# Binding the strand and basic helix of an Smr domain

The binder covers a mixed surface on an Smr domain-containing protein from Bacillota: an arginine-bearing helix, a neighboring strand, and loops with exposed hydrophobic side chains. It is a helical minibinder of 78 residues that meets this surface with its first two helices and the loop between them. The complexes described here are computed models, and every binding outcome is a prediction drawn from them, not a measurement.

Target sequence: MTEYRHGSVVELDIHGETRESAMHLLTHWLSHTPADVQEVRVIHGCHGGTVLRDMVRRQLKHPRIASKLITLNPGETRLILKKG

Starting binder: SREEKKEGIEDFYDEVADLLEDPDLMEEKTALKQIEDARKLLRLAKRLGSRRLIRKVRRLIRMLKRFVRRERRKRRRQ

Here is the predicted structure of the unmutated complex.
Amino acid sequence: MTEYRHGSVVELDIHGETRESAMHLLTHWLSHTPADVQEVRVIHGCHGGTVLRDMVRRQLKHPRIASKLITLNPGETRLILKKG
Amino acid sequence: SREEKKEGIEDFYDEVADLLEDPDLMEEKTALKQIEDARKLLRLAKRLGSRRLIRKVRRLIRMLKRFVRRERRKRRRQ
Repeated sequence: MTEYRHGSVVELDIHGETRESAMHLLTHWLSHTPADVQEVRVIHGCHGGTVLRDMVRRQLKHPRIASKLITLNPGETRLILKKG
Repeated sequence: SREEKKEGIEDFYDEVADLLEDPDLMEEKTALKQIEDARKLLRLAKRLGSRRLIRKVRRLIRMLKRFVRRERRKRRRQ
């Protein structure tokens, strides 16, 4: 999993991870992210299948997530975080 | 392709509708953004000539607007 931060927005690229590994990595990351991070852009892709996309959009739950934004870019999902 | 565009509209509907069933995963600002995107998909559904998809997207917009009104009422009480 690759991480890039710009201000209060963090980009997490999980492209190429298995569903189970990505779920674990995301859950662990969300549990340890600084309180000043307001948004996570999860880059999961959409070619070759929808397993990661479905996990992020439909299966992932965590108390730090305030809402999910389903964007028109099928390769990404935006997680809006609760203030920590 | 035309079929891929239709599938994209269906997926958006299903994914956003799922979020609306869990009030812990939707908030006013994200619902407002979802309405904006749904309006773009409504225009696409019209270009594709699909009455079924037009109805689905209009229904989704109504659901999102109802959510926004409910959230605004909660805020006005406290």

Each variant is compared with the parent, the best design so far, and its substitutions carry forward only if it becomes the new parent. Residues belong to the binder unless identified as the target's.

## The binder's helices against the arginines and hydrophobic loop

The first variant combines E15H and L41M. E15 forms a salt bridge with target R53, touches target I70 and lies near the like-charged target D54, while L41 rests against target L72. Predicted binding is essentially unchanged. H15 contacts target R53, R57, R58 and I70, with a hydrogen bond to target R57, perhaps compensating for the lost salt bridge. M41 keeps the leucine's contact.

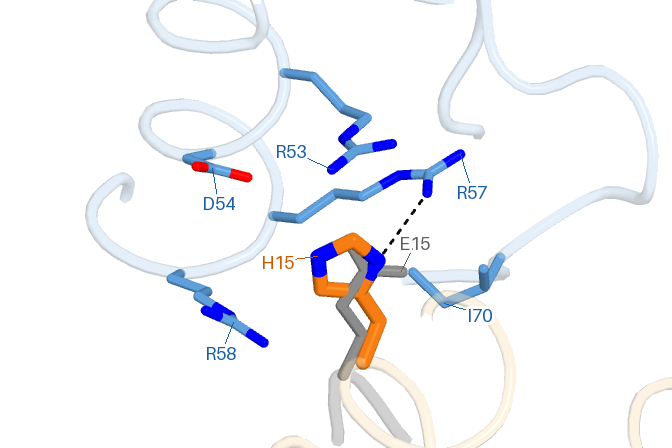
E15H beside target R53, D54, R57, R58 and I70, with the old side chain gray, the new one orange and target residues blue. The close-ups each come from a single predicted structure, whose polar contacts are dashed; the description keeps to bonds found in a majority of the models.

E15K reverses the charge facing target R53, and K33R replaces a lysine lying against target L69. Together they are predicted to weaken binding sharply. Although R33 gains a salt bridge to target E39, and D11 one to target R57, K15 sits near target R53 and R58, and R33 near target R78. Repulsion at either site could outweigh the gains.

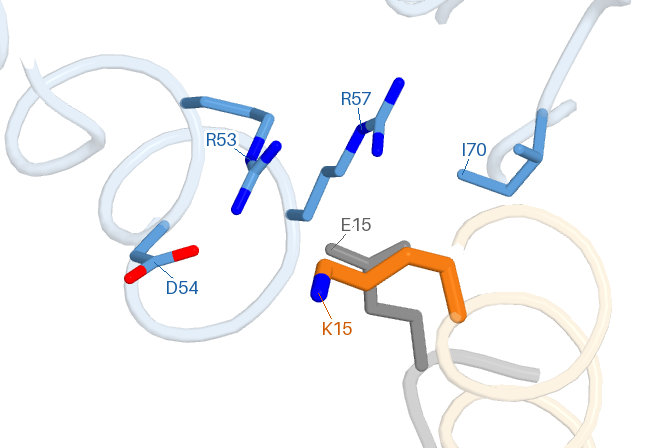
E15K with target R53, D54, R57 and I70.

Next come D22S and D37E. In the loop, D22 pairs with target K61; in helix 2, D37 touches target L72. The model predicts weaker binding. E37 reaches target T71 and hydrogen-bonds to the backbone of target L72, but S22 has no lasting partner. The lost salt bridge is a plausible cause, though the substitutions are not tested separately.

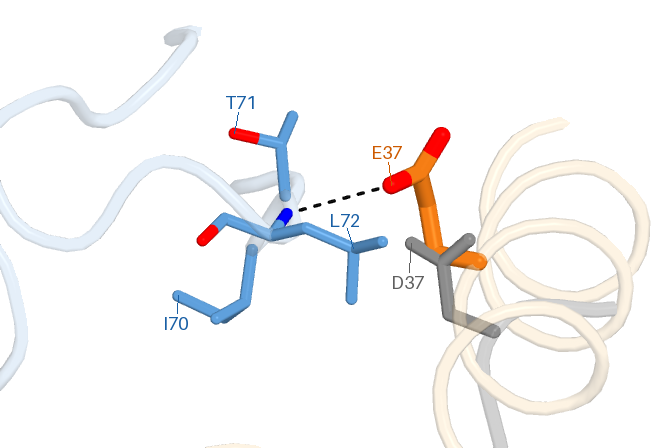
D37E with target I70, T71 and L72.

E15S shortens the glutamate lying by target R53, D54 and I70. It is predicted to strengthen binding and becomes the parent. Serine hydrogen-bonds to target R57 and still touches target I70. A small, neutral side chain probably suits a site flanked by both charges, since it can bond without repelling either.

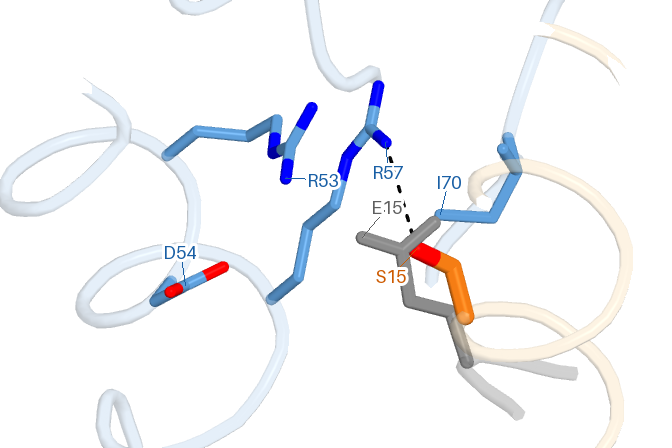
E15S with target R53, D54, R57 and I70.

## The target strand and its flanks

E27F replaces a loop glutamate that touches target A66 and S67 and hydrogen-bonds to the latter. Predicted binding falls steeply. The phenylalanine retains both neighbors but loses the hydrogen bond. Its large, rigid ring may fit poorly at the start of the strand.

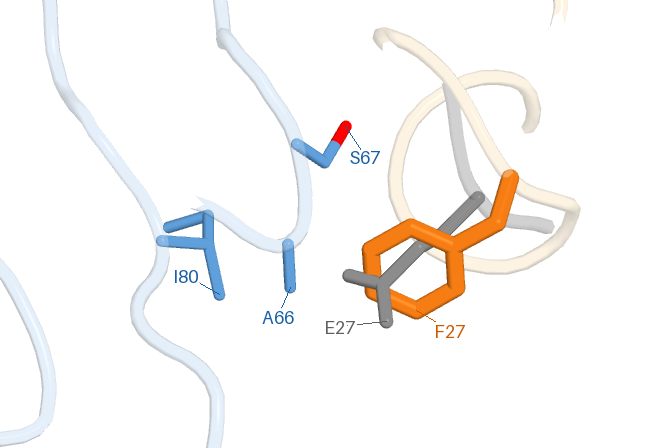
E27F with target A66, S67 and I80.

In helix 2, K29W changes a lysine that only grazes target I80. This is predicted to weaken binding. Tryptophan settles against target I80, while E27 loses its hydrogen bond to target S67, suggesting that the added bulk disturbs the nearby fit.

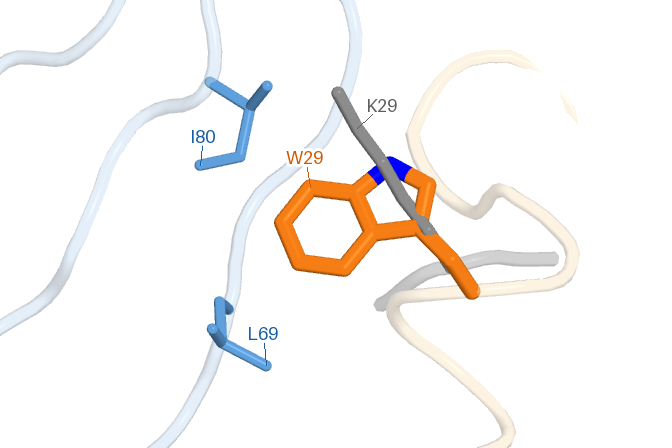
K29W with target L69 and I80.

F12P and K29R alter a helix 1 ring nestled against target I70 and L72, and the lysine near target I80. Binding is predicted to be far weaker, and the binder cannot be placed reliably, so its new contacts are unknown. Proline lacks the backbone hydrogen donor that a helix uses and may disrupt helix 1 here, although K29R could contribute.

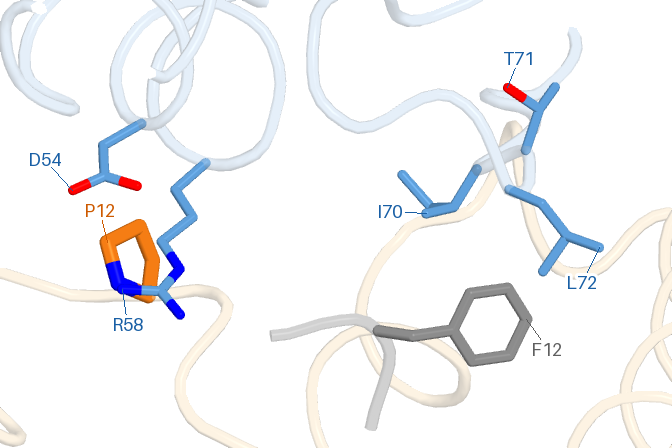
F12P laid onto the parent's pose, with target D54, R58, I70, T71 and L72.

S15L exchanges the serine that bonds to target R57 and touches target I70. The prediction is a large loss of binding strength. Leucine contacts target R57, R58 and I70, but its side chain cannot hydrogen-bond. Branched, nonpolar bulk seems ill suited to these arginines.

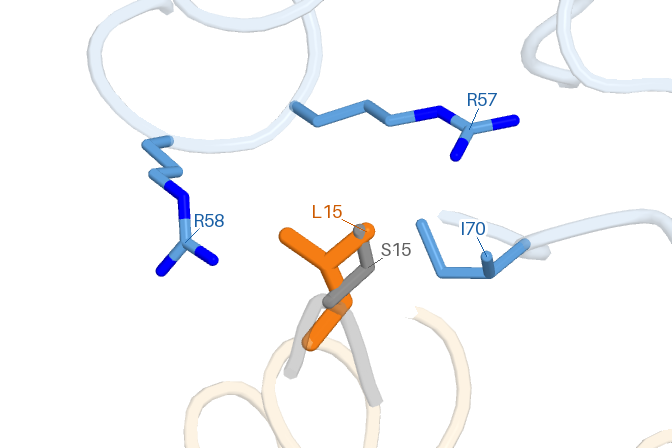
S15L with target R57, R58 and I70.

E27Q turns the acid beside target A66 and S67 into an amide. Binding is predicted to weaken. Glutamine keeps both contacts and the hydrogen bond to target S67, so the contacts do not explain the result.

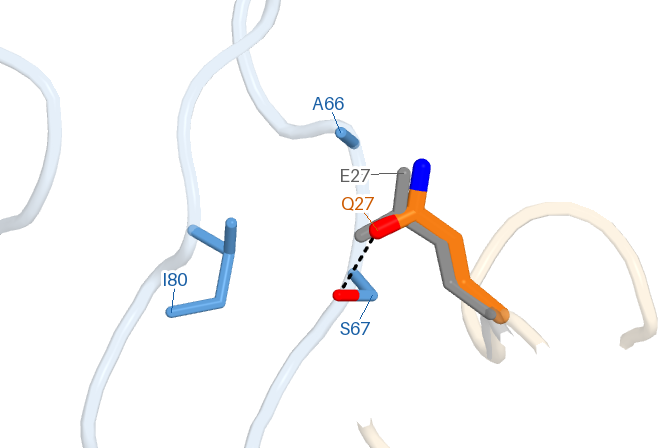
E27Q with target A66, S67 and I80.

D18P and L25Y arrive together. D18 forms a salt bridge with target R58, while L25 touches target K68 and shares a backbone hydrogen bond with it. The pair is predicted to strengthen binding, and both carry forward. P18 makes no steady contact. Y25 preserves the leucine's interactions, reaches target K61 and I65, and hydrogen-bonds to the backbone of target H62. Tyrosine's broad ring and polar tip may account for the gain, but an effect of proline on the helix cannot be excluded.

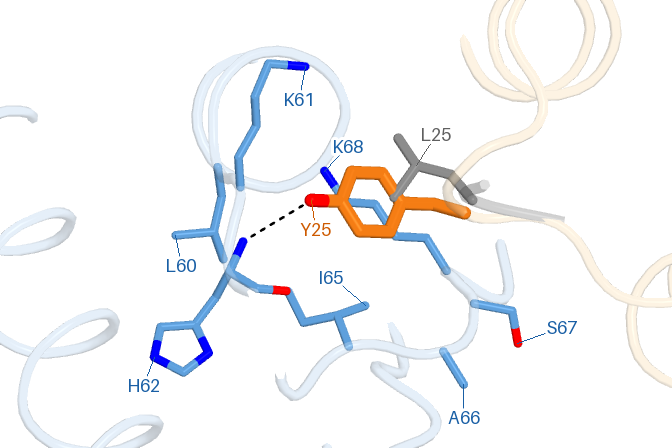
L25Y with target L60, K61, H62, I65, A66, S67 and K68.

## Around target L72

F12Y adds a hydroxyl to the ring against target I70 and L72, and D37A trims another neighbor of target L72. Predicted binding holds level. Both new residues keep those contacts, which suggests that position 37 needs no charge to lie against a leucine.

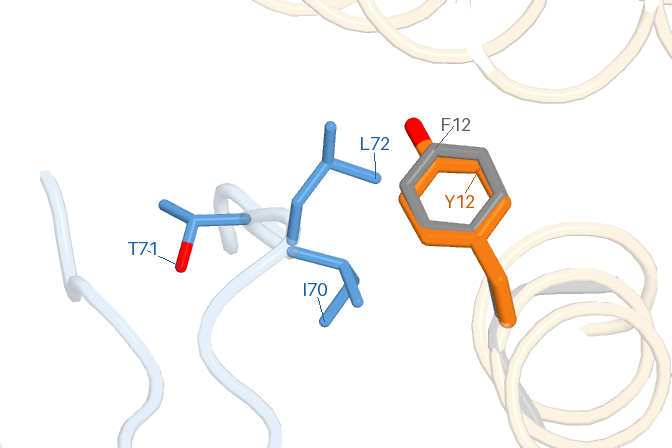
F12Y with target I70, T71 and L72.

G8F replaces a helix 1 glycine that has no steady contact with the target. Stronger binding is predicted, making this the new parent. F8 lies against target L72 and P74, while F12 and K40 lose touch with target L72 and Q34 gains contact with target I70. The ring probably covers exposed hydrophobic surface, and replacing flexible glycine may also steady the helix.

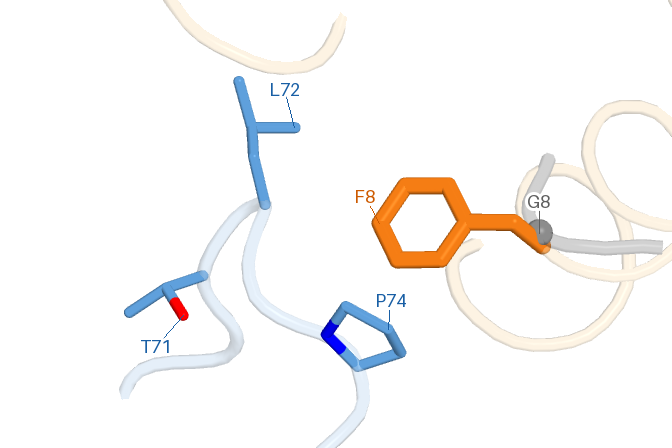
G8F with target T71, L72 and P74.

## The binder's loop and adjoining helices

E27I puts a branched hydrocarbon in place of the glutamate touching target A66 and bonding to target S67. The prediction hardly moves. Isoleucine touches target S67, and the Y25 backbone now hydrogen-bonds to that serine, possibly compensating. In this parent, at least, position 27 appears not to require a charge.

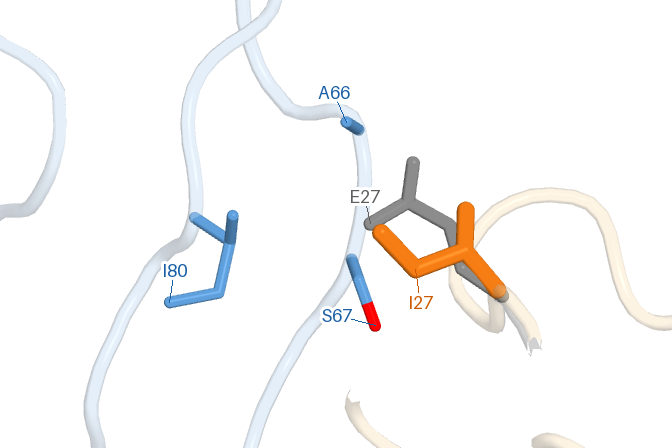
E27I with target A66, S67 and I80.

D14E lengthens an aspartate that just brushes target R58, and Q34M replaces a glutamine lying against target L69 and I70. The variant is predicted to weaken binding greatly, and no dependable arrangement of the complex emerges. Losing glutamine's polar amide may matter, but there are no contacts from which to assign the cause.

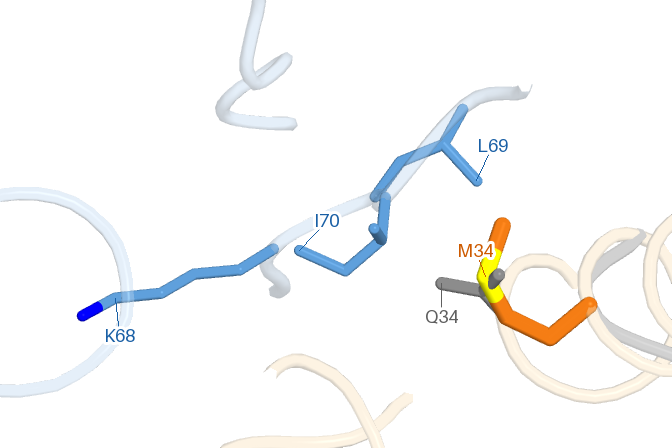
Q34M laid onto the parent's pose, with target K68, L69 and I70.

D24E extends a loop residue that skims target A66, while L64A shortens a helix 3 residue with no steady target contact. This combination is predicted to strengthen binding and becomes the parent. E24 forms a salt bridge with target K61, Y25 gains contact with target S67, and Q34 trades its packing against target I70 for a hydrogen bond to that residue's backbone. Glutamate's longer reach is a likely explanation, though A64, still off the interface, could act indirectly.

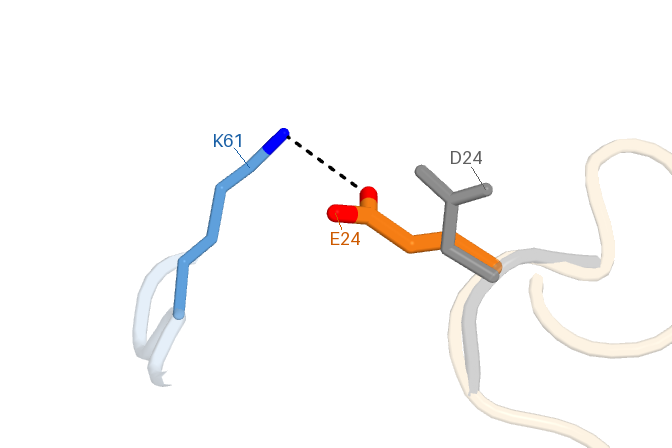
D24E with target K61.

F12V shrinks the ring that now contacts only target I70. No appreciable change in binding is predicted. Valine scarcely reaches that isoleucine, and K40 regains contact with target L72. With F8 present, a large residue at position 12 may be dispensable.

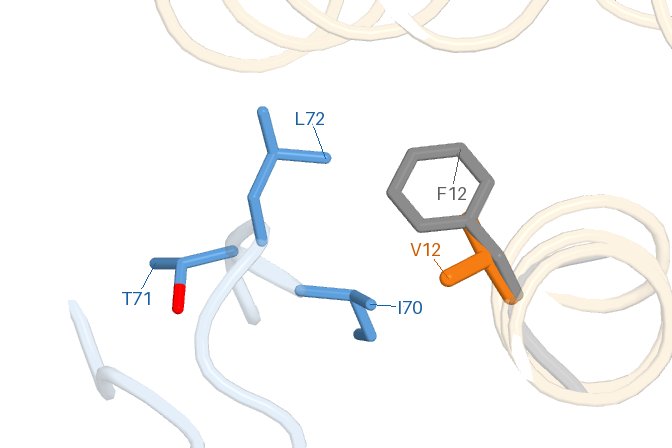
F12V with target I70, T71 and L72.

T30E changes a helix 2 threonine that touches target S67 and L69 and hydrogen-bonds to the serine. Predicted binding stays about the same. E30 keeps these interactions and reaches target I80, but E27 loses its bond to target S67, so gain and loss may cancel.

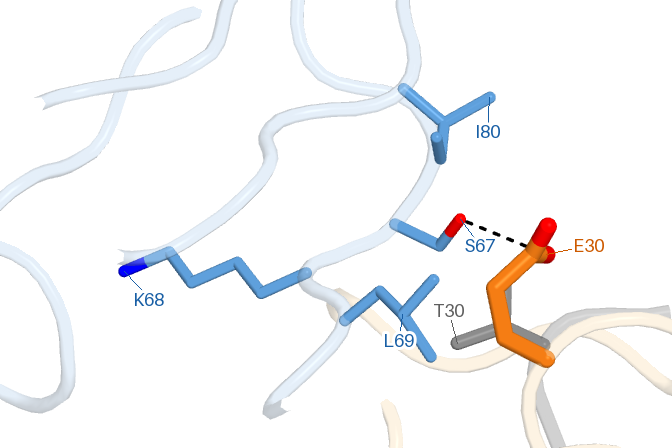
T30E with target S67, K68, L69 and I80.

E27I returns in the current parent, where the glutamate still touches target A66 and bonds to target S67. Again, binding is predicted to be little affected. Isoleucine contacts both residues, and Y25 exchanges its packing against target S67 for a backbone hydrogen bond, consistent with the earlier compensation.

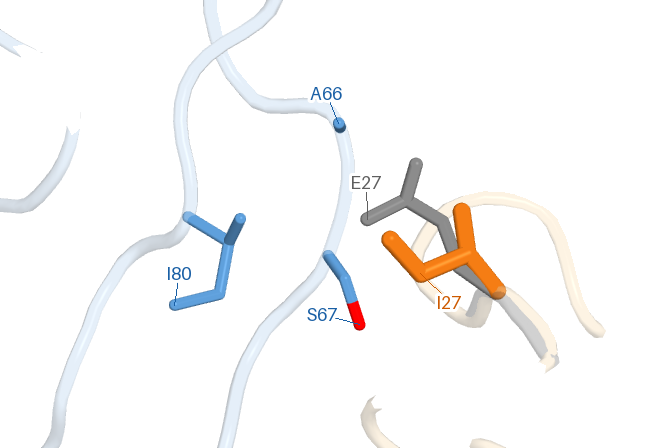
E27I beside target A66, S67 and I80.

## The interface as a whole

The best design carries G8F, E15S, D18P, D24E, L25Y and L64A. It is predicted to bind far more strongly than the starting binder, with a confidently modeled interface.

Final binder: SREEKKEFIEDFYDSVAPLLEDPEYMEEKTALKQIEDARKLLRLAKRLGSRRLIRKVRRLIRMAKRFVRRERRKRRRQ

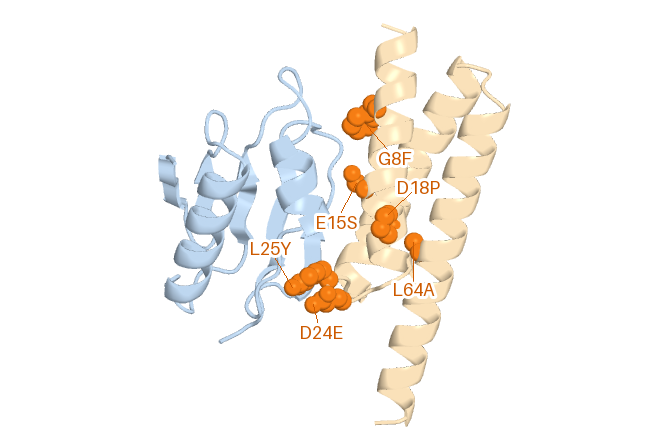
The final complex, with the target pale blue, the binder pale orange and side chains that differ from the start as orange spheres.

The predictions favor hydrophobic cover over target I70, L72 and P74. An aromatic ring at position 8 extends the patch formed by F12, V16, L19 and L41, while position 12 tolerates tyrosine or valine in the backgrounds tried. Against the target's helix, they favor a small, neutral hydrogen-bonding residue at position 15, with D11 remaining paired to target R53.

In the loop, the favored design has tyrosine at position 25, bonded to the target's backbone, and glutamate at position 24, reaching target K61, although each arrives with a companion substitution. E27 and T30 hydrogen-bond to target S67, and Q34 to the backbone of target I70. Position 27 also accepts isoleucine.

The predictions argue against leucine at position 15, phenylalanine or glutamine at 27, and tryptophan at 29. Less certainly, because the evidence comes from paired substitutions, they discourage positive charge beside the target's arginines, proline at 12, methionine at 34, and leaving target K61 without an acidic partner.